# An antibody Fv at the helices and tail of a Mesorhizobium toxin

The target is a death-on-curing family toxin from a type II toxin-antitoxin system of an unclassified Mesorhizobium. The site spans a largely hydrophobic helical face, bordered by charged residues, and the neighboring strands and C-terminal tail.

Target sequence, possibly one domain of the protein: MSEPIWLNSQDIIEINKLVVAEKGENHALVLRDNLDGAVARARQVHAYESQDMLDLAVALMVAVARAHVFEQGNKRTGFIAADVFLKANGYHLTEDWDYLASLLIEVVEHRAQEHDLIDALEVFIEPFT

Starting Fv: VH: QVQLVQSGAEVKKPGSSVKVSCKASGYTFSFYHIHWVRQAPGQGLEWMGWIFPFLDLTQYNEKFKGRVTITADKSTSTAYMELSSLRSEDTAVYYCAREQRTLAYWGQGTTVTVSS VL: DIQMTQSPSSLSASVGDRVTITCKASQNIGKKLAWYQQKPGKAPKSLISSANRLVSGVPSRFSGSGSGTDFTLTISSLQPEDFATYFCQQGWSRPLTFGQGTKVEIK

Predicted complex (target, then binder):
Amino acid sequence: MSEPIWLNSQDIIEINKLVVAEKGENHALVLRDNLDGAVARARQVHAYESQDMLDLAVALMVAVARAHVFEQGNKRTGFIAADVFLKANGYHLTEDWDYLASLLIEVVEHRAQEHDLIDALEVFIEPFT
Amino acid sequence: QVQLVQSGAEVKKPGSSVKVSCKASGYTFSFYHIHWVRQAPGQGLEWMGWIFPFLDLTQYNEKFKGRVTITADKSTSTAYMELSSLRSEDTAVYYCAREQRTLAYWGQGTTVTVSS
Amino acid sequence: DIQMTQSPSSLSASVGDRVTITCKASQNIGKKLAWYQQKPGKAPKSLISSANRLVSGVPSRFSGSGSGTDFTLTISSLQPEDFATYFCQQGWSRPLTFGQGTKVEIK
Repeated sequence: MSEPIWLNSQDIIEINKLVVAEKGENHALVLRDNLDGAVARARQVHAYESQDMLDLAVALMVAVARAHVFEQGNKRTGFIAADVFLKANGYHLTEDWDYLASLLIEVVEHRAQEHDLIDALEVFIEPFT
Repeated sequence: QVQLVQSGAEVKKPGSSVKVSCKASGYTFSFYHIHWVRQAPGQGLEWMGWIFPFLDLTQYNEKFKGRVTITADKSTSTAYMELSSLRSEDTAVYYCAREQRTLAYWGQGTTVTVSS
Repeated sequence: DIQMTQSPSSLSASVGDRVTITCKASQNIGKKLAWYQQKPGKAPKSLISSANRLVSGVPSRFSGSGSGTDFTLTISSLQPEDFATYFCQQGWSRPLTFGQGTKVEIK
């Protein structure tokens, strides 16, 4: 019933900064106008499609990964954004980027569907309390 | 290499406060919950609360009823736990721990002794 | 609060023995159960998550089972380094709560 805790564009920028710093990569926002749209995707899904937290998290993940708004780390930023969103909302993923990276890549590149990622993640999502 | 290093032991008088630090390294501090757990001498473990540094979200064990404050400084990758209005029964080892599935990574512990 | 009750509170065993420790929750917690090992003067160490999932780097002689309210930690062949106190912990609801501990001692 309660409203999800949402991430905003500045949160995604900060996530990318931290993600690329881990790899010594460059933090640069190169498509600023696309970022607001990508961030809004989960809110749109919540309003018109589904209120399931995993569905919202995957929508955010894929939207950020596909938006190509950063010079580097777009897919990793998408994954961490979803992870942060879930943790803020009382859930966590039991597996990390290394486990899920290839499936996310397939979805981003349109060789798999978003629901394939949702289905794969269902067994790895657990609520906190 | 995930590592949590805590501040040193403290001796406190009843009614005072203690603030224990927990400096994290080897991972991106902001992305993980940090929990605080204490253990009185010869006793079991007692959960005090947690912080999620990225969004500065906290939750506390009601048992401590406003005596505990958990904070984080993202710029130094350090979490803090402050316990006020100390009593002799607050004598314990205080641990910070990072959650990933379980409390997988623990600090070395900080002994707090409350005596008159 | 969910109470976690361990049995036994202590036991004596020899190297090579099979050791079984049980943990009972005061309500259904699904599989949201972790096991920890603690040696004197040291922080706890994670052994098992989600009732039966071995933490990376933990020896395969450790195993966990159960769901709902009844859970078991088993050490199939006790080693010298396994003499310690063991705690269960529920992750179902806040506050997070721990069992009182089971001390495994040298016989």

Numbering runs sequentially along each chain, and antibody residues are marked heavy or light. All structures and binding outcomes here are predictions from modeled interfaces, not measurements.

## The helical face and its surroundings

The first step combines heavy F31G and light G91S. Heavy F31, in CDR-H1, lies against target I15, L18, V19, I80 and V84, with a backbone hydrogen bond to K87, while light G91, in CDR-L3, grazes target T129. The variant comes out far behind in the prediction and is dropped. It has no reliably modeled binding position. Removing the ring from a hydrophobic patch is the likely cause, although the substitutions are not separated.

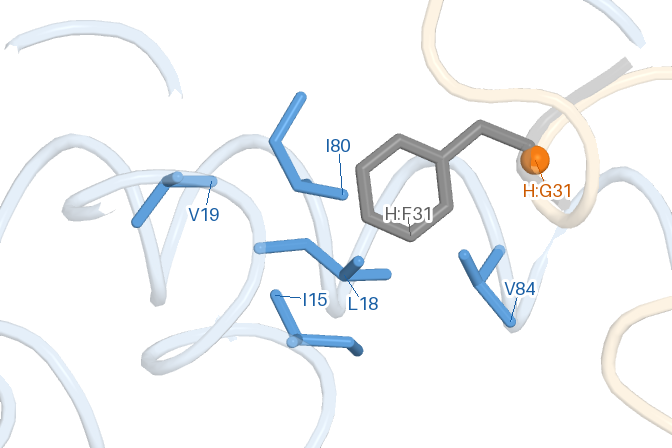
Heavy F31G beside target I15, L18, V19, I80 and V84, with the old side chain gray, the new one orange and target residues blue. These views use one predicted model apiece and draw its polar contacts as dashes; a bond that most other predictions lack is treated as absent in the text.

Heavy F54L replaces a CDR-H2 ring resting on target D11, E14, I15 and V84. The prediction is about level, so the starting design stays. Leucine keeps these contacts except D11, while heavy L55 reaches target V84 and heavy K74 forms a salt bridge with target E14. An aliphatic side chain apparently serves as well as a ring here.

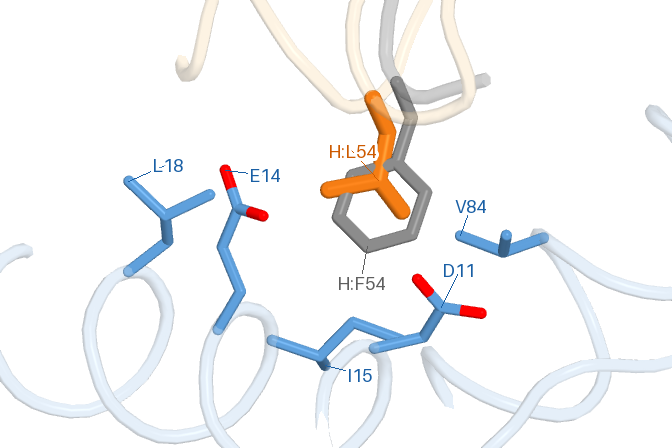
Heavy F54L with target D11, E14, I15, L18 and V84.

Light W92Y alters a CDR-L3 tryptophan that only brushes target T129. It makes little predicted difference and is not retained. Tyrosine skims target P127 and F128 instead, suggesting that neither ring contributes much.

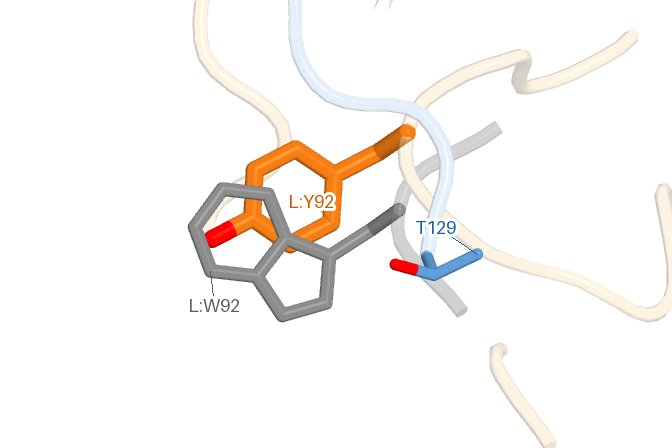
Light W92Y near target T129.

Heavy T28R and F31E are tried together. In CDR-H1, heavy T28 touches target L18 and hydrogen-bonds to E22, while heavy F31 covers the hydrophobic patch. This pair falls far behind in the prediction and is discarded. The model cannot place it with confidence. Burying glutamate among nonpolar residues is probably costly, though the arginine may share responsibility.

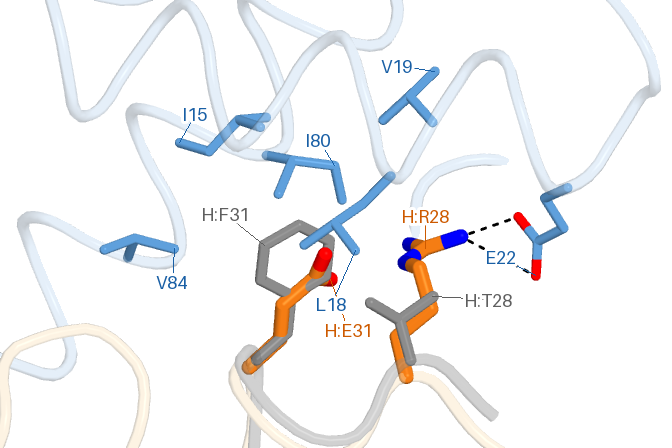
Heavy F31E and T28R with target I15, L18, V19, E22, I80 and V84.

The next step pairs heavy T28I, at the contact with target L18 and E22, with heavy H33K, where histidine meets target F128. The prediction puts it far ahead, making it the best design so far. Isoleucine gives up the hydrogen bond but lies against both L18 and E22, and lysine still meets F128. As the antibody repositions, heavy W50 engages target T129 and heavy F52 reaches F128. Heavy F52 leaves target V84 and A88, and heavy F31 loses its bond to K87. Better packing and a closer hold on the tail may explain the gain, which belongs to the pair.

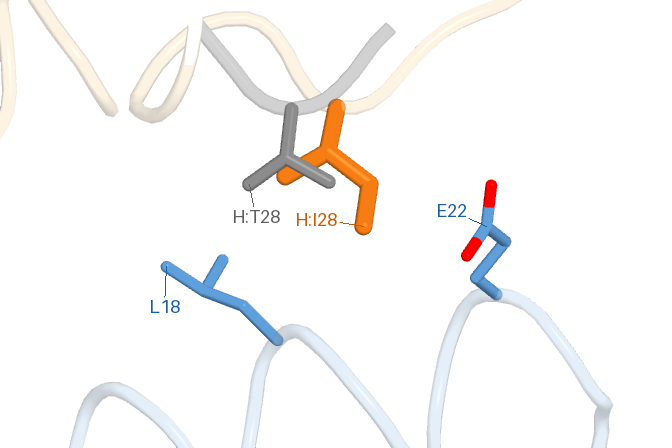
Heavy T28I beside target L18 and E22.

## Between the helices and the tail

Heavy F52L changes a CDR-H2 residue now spanning target K87 and F128. It comes out far behind in the prediction, and phenylalanine stays. Leucine touches only K87, and heavy L57 also loses target F128. The ring's reach and flat surface seem necessary to link helix and tail.

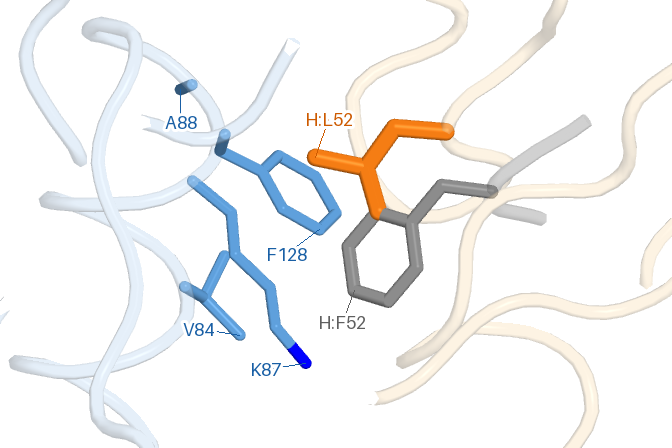
Heavy F52L among target V84, K87, A88 and F128.

Heavy Q100D is then combined with light G91S. Heavy Q100, in CDR-H3, has no lasting target contact, whereas light G91 now makes a backbone hydrogen bond to target T129. The pair moves plainly ahead in the prediction and is carried forward. Aspartate also stays clear of the target, serine only grazes T129, and heavy R101 loses its salt bridge to target E95. These contacts do not explain the gain. Still, serine is evidently tolerable here, which points further toward heavy F31G as the cause of the first step's setback.

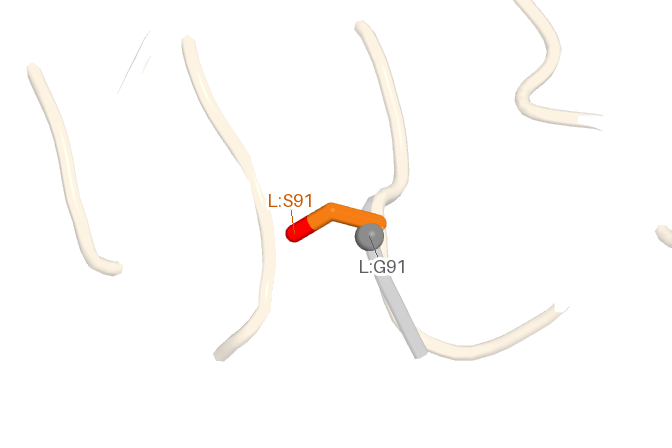
Light G91S, with no target residue close enough to draw.

Light S93A changes a CDR-L3 serine that makes no consistent contact with the target. The predicted result is essentially unchanged, and serine is kept. Alanine is equally uninvolved, so the hydroxyl probably matters little.

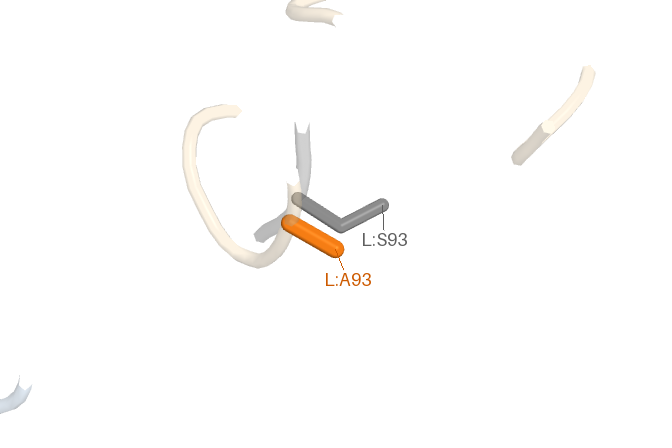
Light S93A, with no target residue within drawing range.

## CDR-H2 against the helices

Heavy F54G removes the side chain that now covers target D11, E14, I15, L18 and V84. The prediction places it far behind, and it is set aside. No dependable complex emerges. Since leucine was tolerated, the likely problem is lost hydrophobic bulk, perhaps compounded by a more flexible loop.

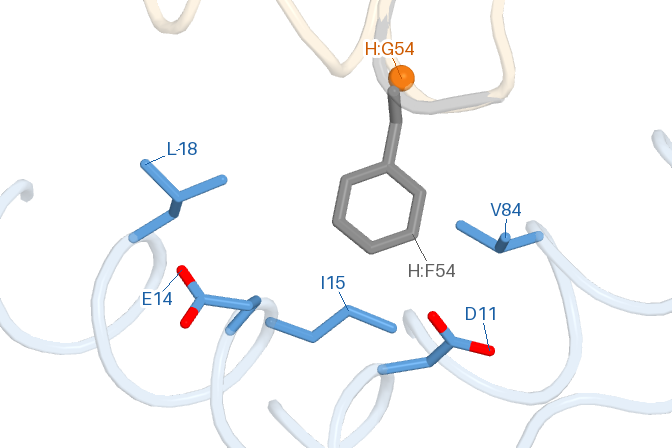
Heavy F54G with target D11, E14, I15, L18 and V84.

Heavy F54R puts a positive charge in place of the same ring, beside acidic target D11 and E14. It too ends far behind in the prediction and is not kept. Its placement on the target is uncertain. Together, the variants suggest that covering target I15 and V84 with a nonpolar group matters more than matching the nearby charges.

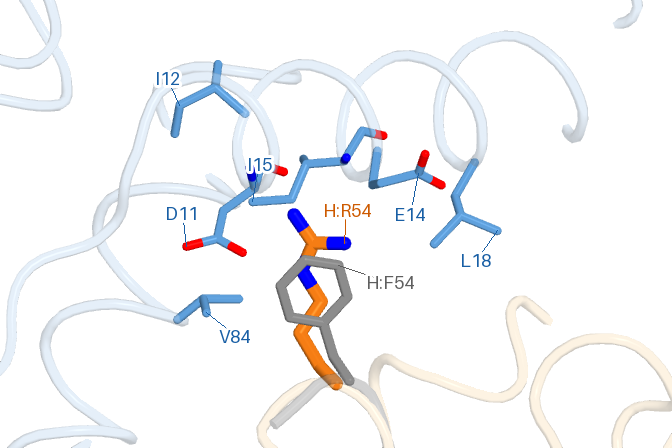
Heavy F54R, laid onto the earlier design's pose, with target D11, I12, E14, I15, L18 and V84.

## The light chain at the C-terminal strand

Light K32Q neutralizes a CDR-L1 lysine that forms a salt bridge with target E126. It comes out clearly ahead in the prediction and becomes the best design so far. Glutamine rests against target P127, and the antibody settles differently. Heavy F31 regains target V84 and its backbone bond to K87, which heavy Y32 now also touches. Heavy K33 and W50 release target F128, and W50 loses its bond to T129. Giving up the salt bridge may let CDR-H1 sit better on the helices.

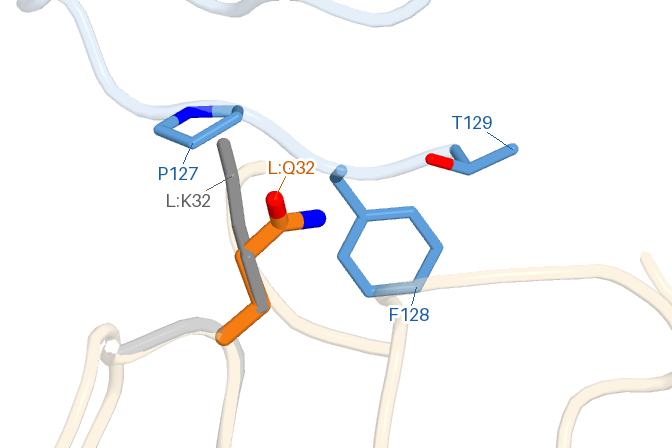
Light K32Q with target P127, F128 and T129, the old binder laid onto the new pose.

Heavy L103Y and light S49D follow. Heavy L103, in CDR-H3, brushes target F128, and framework residue light S49 hydrogen-bonds to target E126. In the prediction the pair drops plainly behind, so neither is retained. Neither new residue holds a target contact. Heavy K33 and W50 return to the tail, while heavy Y32 and K33 lose target K87 and heavy H35 loses F128. Repulsion between aspartate and E126 is plausible, but the tyrosine could also contribute.

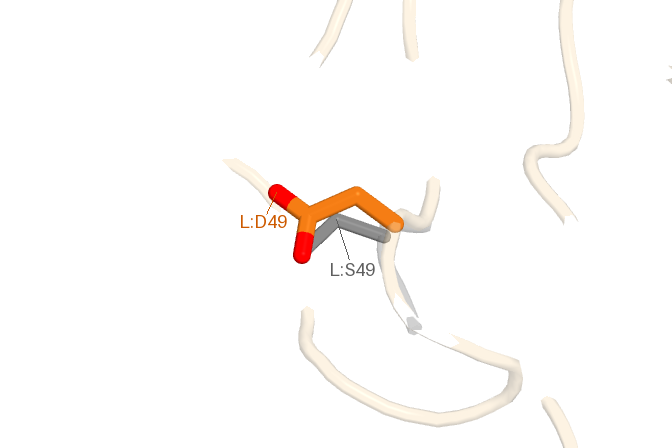
Light S49D, the old binder laid onto the new pose, with no target residue near enough to draw.

## The heavy loops along the helical rim

Heavy I28L and L55I exchange isomers at residues touching target E22 and L7, respectively. The variant lands far behind in the prediction and is dropped. Leucine keeps E22, but isoleucine only skims target I5, L7 and A88. Further away, heavy R101 loses its packing against target H92, and light R53 against E126. Branching nearer the backbone may fit poorly at heavy position 55, although neither substitution is tested alone.

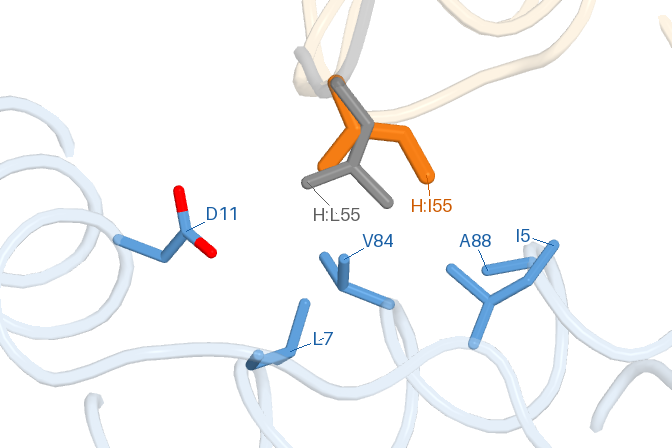
Heavy L55I among target I5, L7, D11, V84 and A88.

Heavy I28M lengthens the side chain beside target E22. The prediction shows no real change, so isoleucine remains. Methionine touches both target L18 and E22, and heavy L55 reaches V84. This edge position seems to accept more than one nonpolar shape.

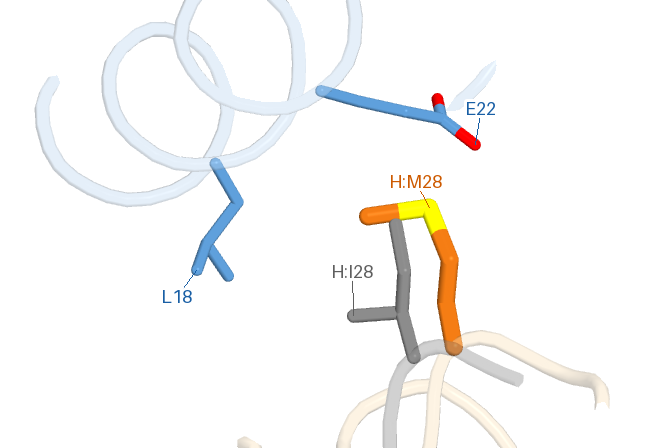
Heavy I28M beside target L18 and E22.

Heavy L55K and light Q32T alter the residues lying against target L7 and P127, respectively. They come out roughly even in the prediction and are not adopted. Lysine keeps L7, hydrogen-bonds to the backbone of target W6 and forms a salt bridge with D11, while threonine only grazes target E126 and P127. Heavy F31 trades target V84 for V19, amid other rearrangements around K87 and the tail. Gains and losses may cancel, or the new polar bonds may barely repay the cost of displacing water.

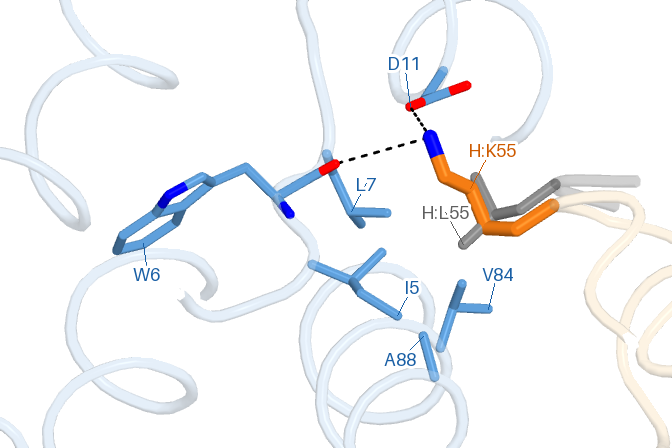
Heavy L55K with target I5, W6, L7, D11, V84 and A88.

Heavy S30P, F54L and R101S are made together. Heavy S30 brushes target L18, and heavy F54 covers D11, E14, I15, L18 and V84. Heavy R101, in CDR-H3, lies along target H92, T94 and E126, with salt bridges to E95 and E126. The combination comes out plainly ahead in the prediction and is kept. Proline sits against L18, leucine retains E14, I15 and V84, and serine hydrogen-bonds to E126. Heavy L55 adds target D11 and V84, heavy F31 trades V84 for V19, and heavy H35 loses F128. Proline may stiffen CDR-H1 while improving its packing. Heavy F54L was neutral in the starting design, but no individual contribution is established here.

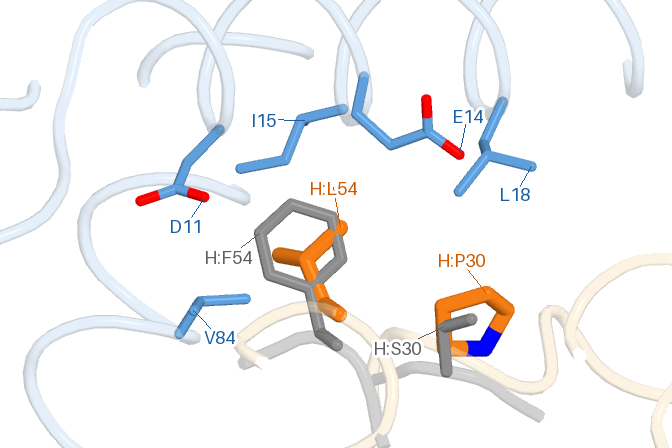
Heavy F54L and S30P with target D11, E14, I15, L18 and V84.

## The interface as a whole

That design is the best overall, far ahead of the start in the prediction and with a confidently modeled interface. It carries heavy T28I, S30P, H33K, F54L, Q100D and R101S, and light K32Q and G91S.

Final Fv: VH: QVQLVQSGAEVKKPGSSVKVSCKASGYIFPFYKIHWVRQAPGQGLEWMGWIFPLLDLTQYNEKFKGRVTITADKSTSTAYMELSSLRSEDTAVYYCAREDSTLAYWGQGTTVTVSS VL: DIQMTQSPSSLSASVGDRVTITCKASQNIGKQLAWYQQKPGKAPKSLISSANRLVSGVPSRFSGSGSGTDFTLTISSLQPEDFATYFCQQSWSRPLTFGQGTKVEIK

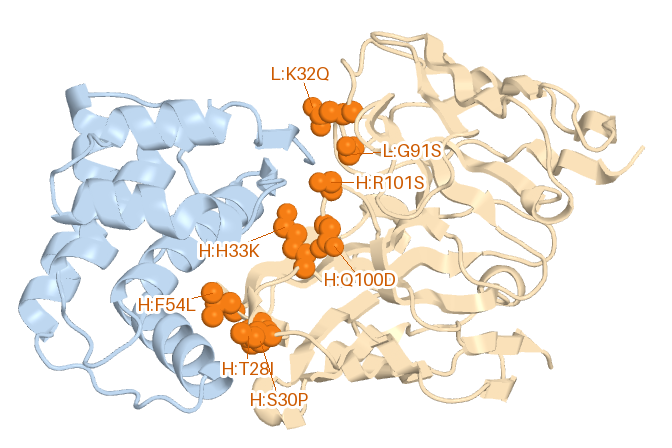
The final complex, with the target pale blue, the binder pale orange and side chains that differ from the start as orange spheres.

The predictions favor nonpolar coverage of target I15, L18, V19, I80 and V84. This means phenylalanine at heavy 31, phenylalanine or leucine at heavy 54, and an aromatic ring at heavy 52 beside target K87. At the rim, they favor isoleucine or methionine at heavy 28, and the best design has proline at heavy 30 and leucine at heavy 55.

Toward the tail, the predictions favor neutral glutamine at light 32, against target P127. In the best design, heavy S101, light S50 and light R53 supply polar partners for target E126, while CDR-L3 holds F128 and T129. Extra salt bridges bring no dependable predicted advantage.

The predictions disfavor glycine or charge at heavy 31 and 54, and leucine at heavy 52. They also caution against aspartate at light 49 and isoleucine at heavy 55, although the evidence for these, as for heavy 31, comes only from paired substitutions.